Scientist: The target is the anti-sigma factor antagonist from Streptomyces, or possibly one domain of it: MTHFPEAPGLASLPHGADEGITVSARPTADGTAVTIRGELDIVSAASLRTCLFQAITACADGGGLALDLSQVTFCDSTGLNVLLLARRRALGEHHTMVITAAGPQVTRLLETTGAAPLFTGTTRQLNSGENET

The starting minibinder is: MKKLLKRLYLQFYVVYQNLEEEVSPEQILVIPFIFRQIIEVLKSDSGSKAKYLRKKLEKKIKYMEKNSGDNDKEEFEEILEELKEVVND

Modelled complex:
């Protein structure tokens, strides 16, 4: 694991404990369902990473992780980076990781960055950005 | 302008912190996205350091989009240092 070099002229990264994200995980027939709420950004990135890695470790053999991001109100590049790291970790432990629900802002970030296909395998809800009114 | 640039610096710094010894293809999706945002902010800065950095980032994005698996972590560290100089004046 690469150590964190100090960011010269900038303070150490903020502690995620000051940013209110909630990560809850529950077993399912097909693995683990993970519900995330709040903002996924530089403030919450460390907490998000820790929680997702714990969920991956606890996921039953042969199971997958299904991320419900419908209650995530904002995600920036640091939040997305954590999701991608968690996906790589899950794959390394022989689990799939998919996003089953996401709001329009998260969906657009995934599309703009080209990350959406990485999380769409069995997902049922990434078309929430559809303008269907 | 400097507040937004500082936030982008910290975003790139966190992403750099999470780079494995080999840059994964997934992380190469995030880095060009951050660089494009930095470039946009730097367009309003007429300083020579900002202009040089903007040009460097434009070249790096093009390289990364062509060569997703061949990225030099040392070059990212150089970009971090140059960006820090622009942030701090």
């Amino acid at each position: 694991m690469t150590h964190f070099p100090e960011a010269p002229g900038l303070a150490s990264l903020p502690h995620g404990a000051d940013e209110g994200i909630t990560v809850s995980a529950r077993p399912t027939a097909d693995g683990t369902a993970v519900t995330i709420r709040g903002e996924l950004d530089i403030v919450s990135a460390a907490s998000l990473r820790t929680c997702l890695f714990q969920a991956i470790t606890a996921c039953a053999d042969g199971g997958g992780l299904a991320l419900d991001l419908s209650q995530v109100t904002f995600c920036d590049s640091t939040g997305l980076n954590v999701l991608l790291l968690a996906r790589r970790r899950a794959l390394g432990e022989h689990h799939t990781m998919v996003i089953t629900a996401a709001g329009p802002q998260v969906t657009r970030l995934l599309e703009t960055t080209g990350a959406a296909p990485l999380f769409t395998g069995t997902t049922r809800q990434l078309n929430s950005g559809e303008n269907e009114t | 302008m400097k507040k937004l640039l500082k936030r982008l610096y910290l975003q790139f710094y966190v992403v750099y912190q999470n780079l494995e010894e080999e840059v994964s293809p997934e992380q190469i999706l995030v880095i060009p996205f951050i660089f494009r945002q930095i470039i946009e902010v730097l367009k309003s800065d007429s300083g020579s350091k900002a202009k040089y950095l903007r040009k460097k980032l434009e070249k790096k994005i093009k390289y990364m989009e062509k060569n997703s698996g061949d990225n030099d972590k040392e070059e990212f560290e150089e970009i971090l240092e140059e960006l820090k100089e622009v942030v701090n004046d």

Colleague: All structures and binding outcomes here are computed, not measured.

Scientist: The first mutant combines Q11E and F76I. Binder Q11, in helix 1, hydrogen-bonds to target D76 and rests on T78, while binder F76, in helix 4, has no steady contact. Does this stick better?

Colleague: Yes, predicted binding improves, and this becomes the parent sequence. E11 hydrogen-bonds to target S77 and lies against D76, S77 and T78, while I76 stays off the interface. The new bond may outweigh the like charge of D76, though neither substitution is tested alone.

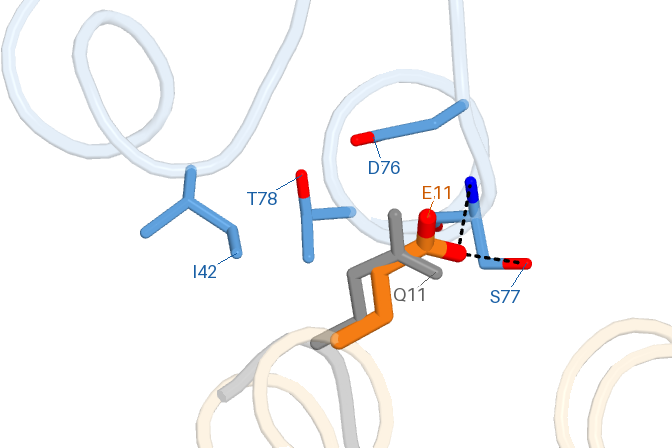
Q11E with target I42, D76, S77 and T78, showing the old side chain in gray, the new in orange and target residues in blue. In every panel, a dashed line is a polar contact in that particular model; only those that persist from model to model count as bonds in the text.

Scientist: Next come R7Q and P25V. Binder R7, in helix 1, lies on target F74 and forms a salt bridge with D76; P25, in helix 2, grazes target R88. Is that favourable?

Colleague: No, it is predicted to be very unfavourable, and no reliable pose emerges. Glutamine cannot form the salt bridge, which may matter with E11 so near target D76, but P25V could also contribute.

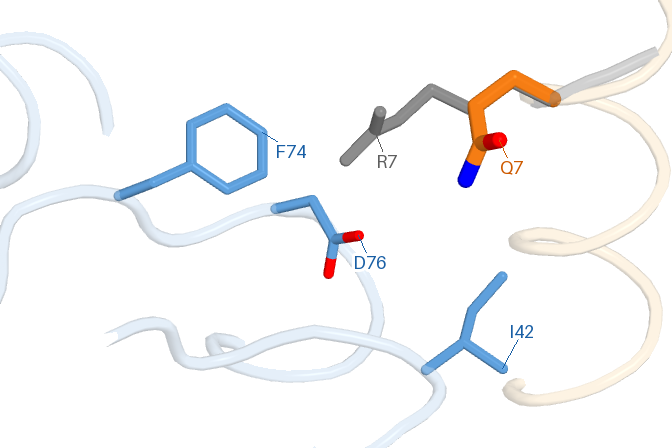
R7Q overlaid on the parent pose, with target I42, F74 and D76.

Scientist: Give a verdict on P25A with F33L. Binder F33, in helix 2, sits against target L109, T112 and T113. Tighter, looser or the same?

Colleague: Much looser, by prediction. A25 has no steady contact, and L33 keeps target L109 and T113 but trades T112 for S77. Leucine may fill this patch less well than a broad aromatic ring, although the two effects cannot be separated.

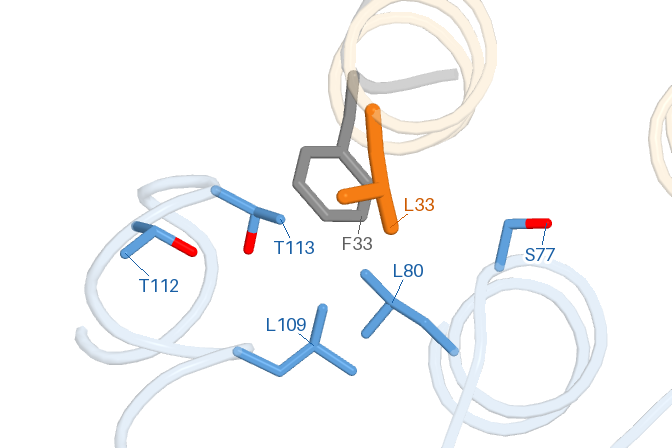
F33L with target S77, L80, L109, T112 and T113.

Scientist: What about L10M with E26K? Binder L10, in helix 1, only brushes target I42. E26, in helix 2, touches target L84 and forms salt bridges with R87 and R88. Harmful or helpful?

Colleague: Very harmful, the predictions suggest, with no dependable placement of the binder. Lysine would put a positive charge beside two target arginines, so repulsion is a plausible cause.

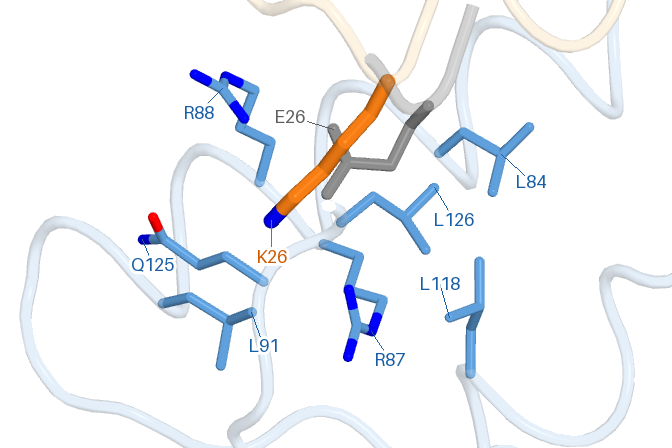
E26K overlaid on the parent pose, with target residues including L84, R87 and R88.

Scientist: Take E11Y with Q27E. Binder E11 has its hydrogen bond to target S77, and Q27, in helix 2, hydrogen-bonds to target N81 and leans on L85. Does this bind more tightly or more loosely?

Colleague: Far more loosely, as modelled, and the pose is uncertain. Tyrosine may crowd the site around target S77, while glutamate lacks the hydrogen-bond donor that glutamine offers. Either could matter.

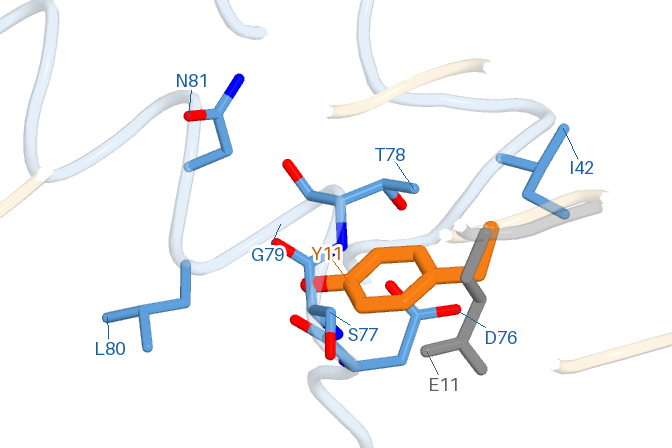
E11Y overlaid on the parent pose, with target residues including D76, S77 and T78.

Scientist: Could E11I with P25L cost the binder some grip? These again replace its S77 partner and the proline skimming target R88.

Colleague: Yes, the predicted grip loosens greatly, and no convincing complex forms. Isoleucine's side chain cannot hydrogen-bond and probably suits this polar spot poorly, though P25L clouds the interpretation.

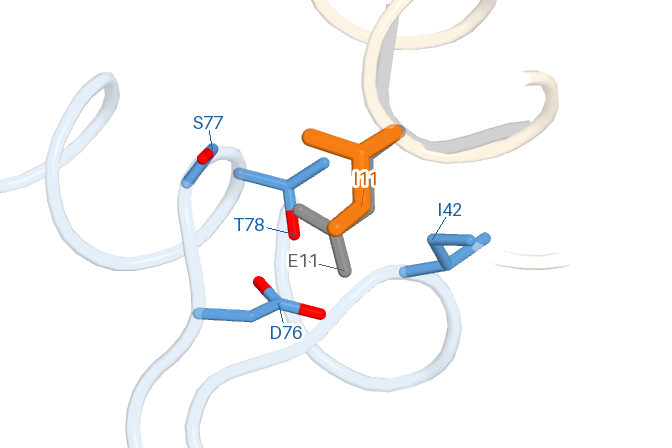
E11I overlaid on the parent pose, with target I42, D76, S77 and T78.

Scientist: Now L29I and V30I, both in helix 2. Binder L29 touches target A115, and V30 nestles against target S77, L80 and N81. Do they make it stick better?

Colleague: No, computed binding worsens. I29 adds target T113 and L118, and I30 swaps S77 for L84, but binder F33 loses target T112. The reshaped side chains may nudge the helix out of its best fit, despite the added contacts.

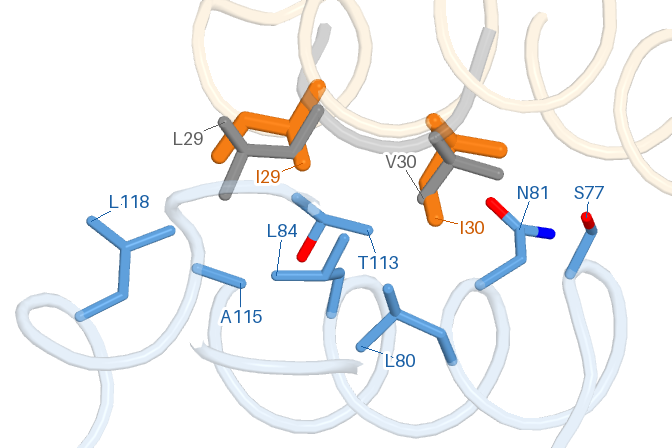
L29I and V30I, with the old binder overlaid on the new pose, near target residues including L80, L84 and A115.

Scientist: Is L10D with E26K favourable? It changes the binder's light contact with target I42 and, again, its partner for R87 and R88.

Colleague: No, the prediction is strongly unfavourable, without a trustworthy pose. Both E26K mutants fare this way, which fits charge repulsion, although aspartate beside the nonpolar I42 may add its own penalty.

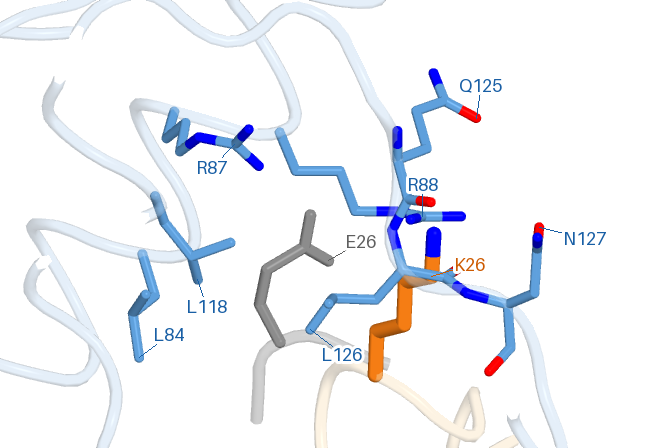
E26K overlaid on the parent pose, with target residues including R87, R88 and L118.

Scientist: Your verdict on R7Q with L10I? Binder R7 pairs with target D76, and L10 just reaches I42.

Colleague: Much looser in the prediction, which finds no clear pose. R7Q has now fared badly with two different companions, suggesting that its salt bridge matters in this parent sequence.

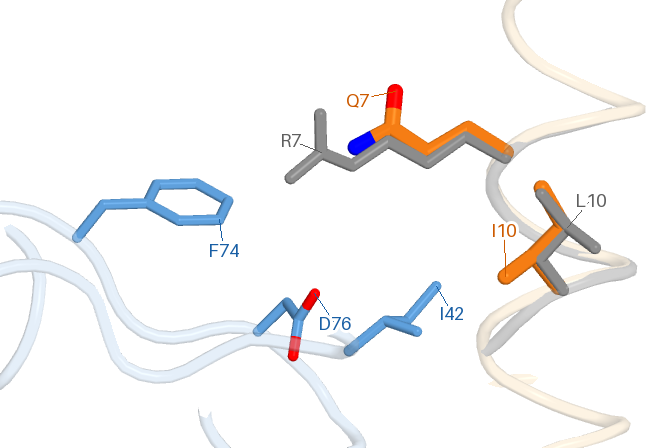
L10I and R7Q overlaid on the parent pose, with target I42, F74 and D76.

Scientist: L10M returns, this time with Q27R, replacing the binder glutamine that contacts target N81 and L85. Harmful or helpful?

Colleague: Harmful, according to the prediction. M10 still only skims target I42. R27 keeps L85 but loses the hydrogen bond to N81, and binder V30 also loses N81, which may explain the decline. A pose survives with L10M here, pointing further toward E26K as the earlier problem.

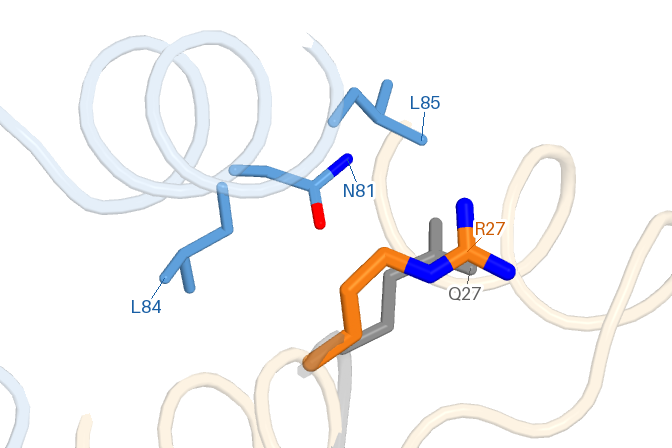
Q27R with target N81, L84 and L85.

Scientist: Consider N18D with E22T. Binder N18, in helix 1, hydrogen-bonds to target R49 and touches L85; E22, in the following loop, has no lasting contact. Does this bind more tightly or more loosely?

Colleague: More tightly, by prediction, so it becomes the parent sequence. D18 forms a salt bridge with target R49, adds a hydrogen bond to N81 and keeps L85. T22 makes no steady contact. Pairing an acid with the arginine is the likely benefit, though E22T may share the credit.

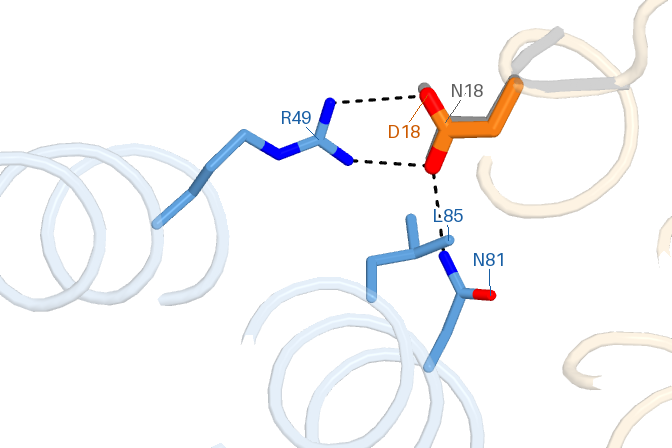
N18D, with the old binder overlaid on the new pose, beside target R49, N81 and L85.

Scientist: Could E11Y with E26Y cost some grip? Binder E11 still bonds to target S77, while E26 now rests on target L84 and R88 without a salt bridge.

Colleague: Yes, the modelled grip loosens sharply, leaving no credible pose. Every mutant that replaces E11 with something aromatic or nonpolar has fared poorly, though always alongside another substitution.

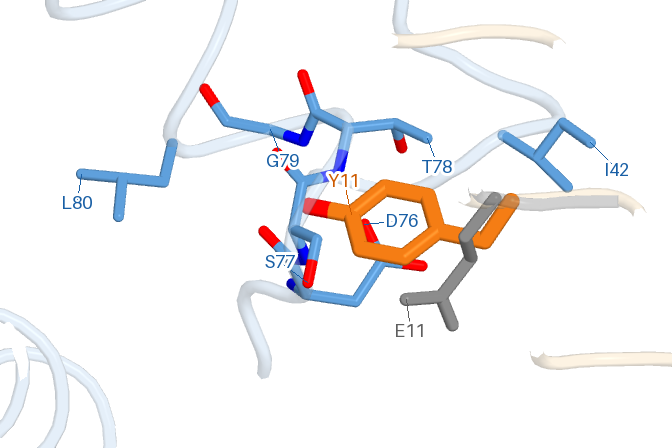
E11Y overlaid on the parent pose, with target residues including D76, S77 and L80.

Scientist: Does Y13N with F33V stick better? Binder Y13, in helix 1, has no stable contact, and F33 covers target L109, T112 and T113.

Colleague: No, predicted binding is far worse. N13 stays clear of the target, and V33 retains only T113. Binder E11 also loses its D76 contact and S77 hydrogen bond. As with leucine, a smaller residue at 33 seems to leave the patch underfilled.

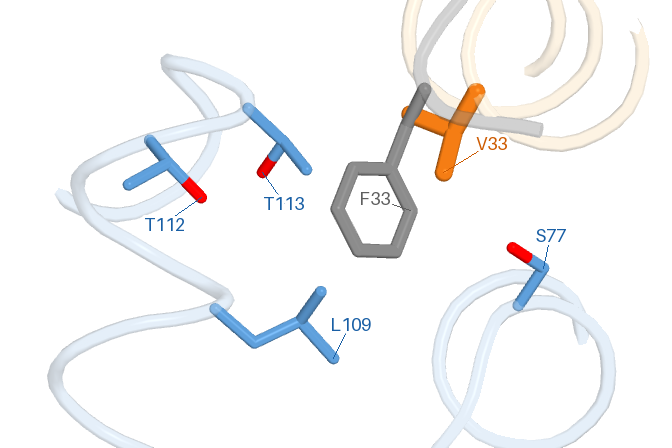
F33V with target S77, L109, T112 and T113.

Scientist: Is Y13L with E26Q favourable? Again, binder Y13 has no steady partner, and E26 lies against target L84 and R88.

Colleague: It is predicted to be neutral, so the parent sequence stays. L13 makes no steady contact, while Q26 hydrogen-bonds to target N81 and touches L85. These contacts may offset those lost, so a negative charge at 26 appears dispensable here.

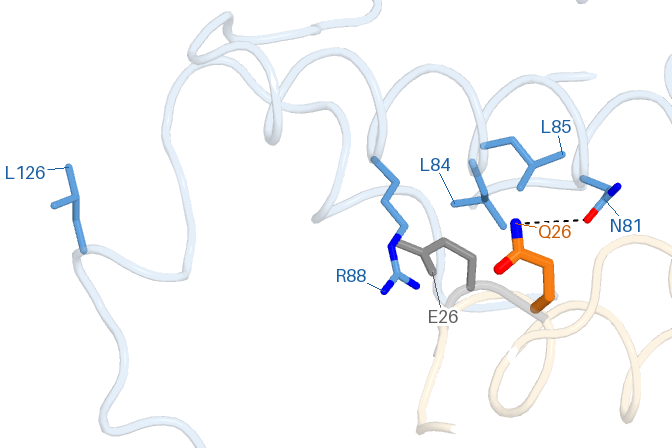
E26Q with target N81, L84, L85, R88 and L126.

Scientist: What is the verdict on V14W with Q17F, both in helix 1? Binder V14 sits against target I42 and T78, and Q17 has no consistent contact.

Colleague: Looser, as computed. W14 keeps target I42 but loses T78, and F17 merely brushes target H3. Tryptophan may be too large for the space valine occupies.

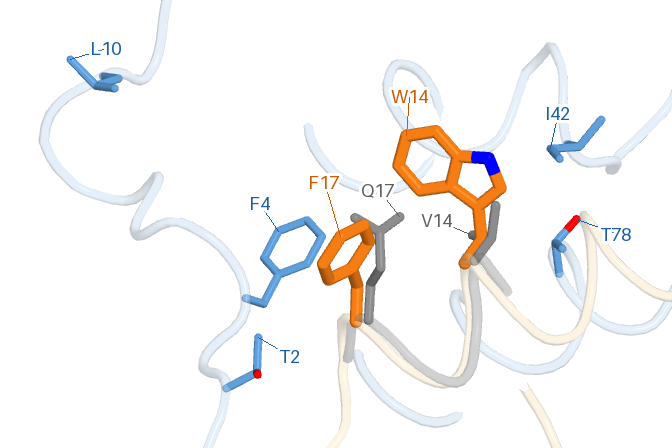
V14W and Q17F with target T2, F4, L10, I42 and T78.

Scientist: Take S24P with P25E, at the start of helix 2. Binder S24 has no steady contact in this parent sequence, and P25 touches target L126. Harmful or helpful?

Colleague: Helpful, the predictions say, and both substitutions are kept. Neither new residue contacts the target steadily, but the pose shifts. Binder E21 gains a salt bridge with target R49 and a backbone hydrogen bond to R88, and T22 reaches L85, while V30 loses S77. Moving the proline may reshape the start of the helix, so any benefit is probably indirect.

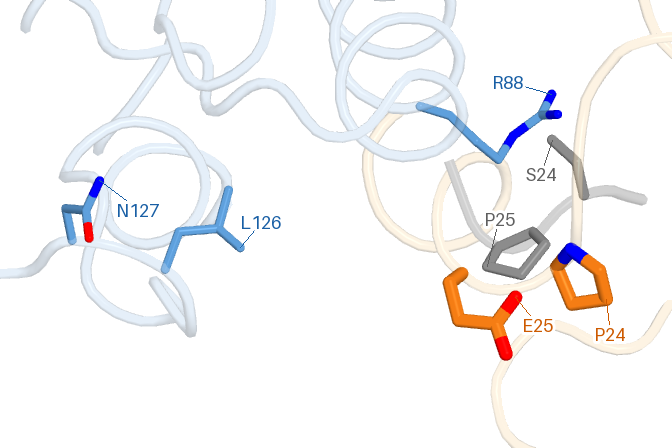
P25E and S24P with target R88, L126 and N127.

Scientist: Which design is best overall?

Colleague: That last mutant, which carries Q11E, N18D, E22T, S24P, P25E and F76I. It has a confidently modelled interface and is predicted to bind far better than the start: MKKLLKRLYLEFYVVYQDLEETVPEEQILVIPFIFRQIIEVLKSDSGSKAKYLRKKLEKKIKYMEKNSGDNDKEEIEEILEELKEVVND

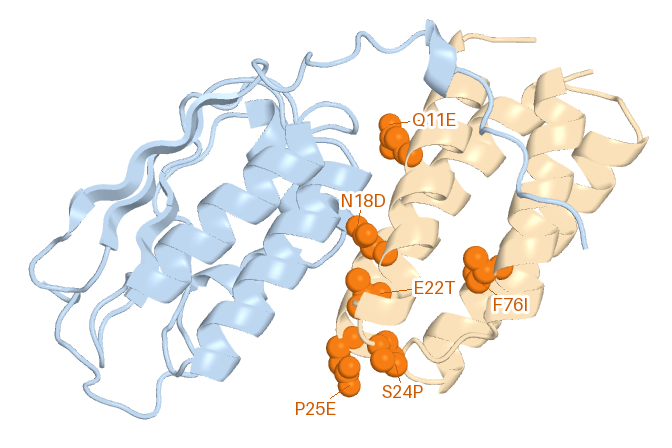
The final complex, with the target pale blue, the binder pale orange and side chains that differ from the start as orange spheres.

Scientist: So what does this target want from a binder?

Colleague: The predictions favour nonpolar packing flanked by polar contacts, with the caution that every substitution came paired with another. On helix 1, they favour glutamate at 11 for target S77, a compact valine at 14 for I42 and T78, and acids at 18 and 21. In the final model, binder D18 bonds to target N81, while E21 takes over the salt bridge with R49.

On helix 2, they favour leucine at 29 against target L84 and A115, valine at 30 against L80 and N81, and phenylalanine at 33 across L109, T112 and T113. Binder E26 finishes paired with target R88, though glutamine seems tolerated earlier. Binder R7 and Q27 look worth keeping, even though neither is among the final contacts.

The predictions discourage lysine at 26, aromatic or nonpolar residues at 11, great bulk at 14 and smaller side chains at 33. Alanine, valine and leucine at 25 appear only in poor mutants, whereas glutamate there, with proline at 24, is favoured.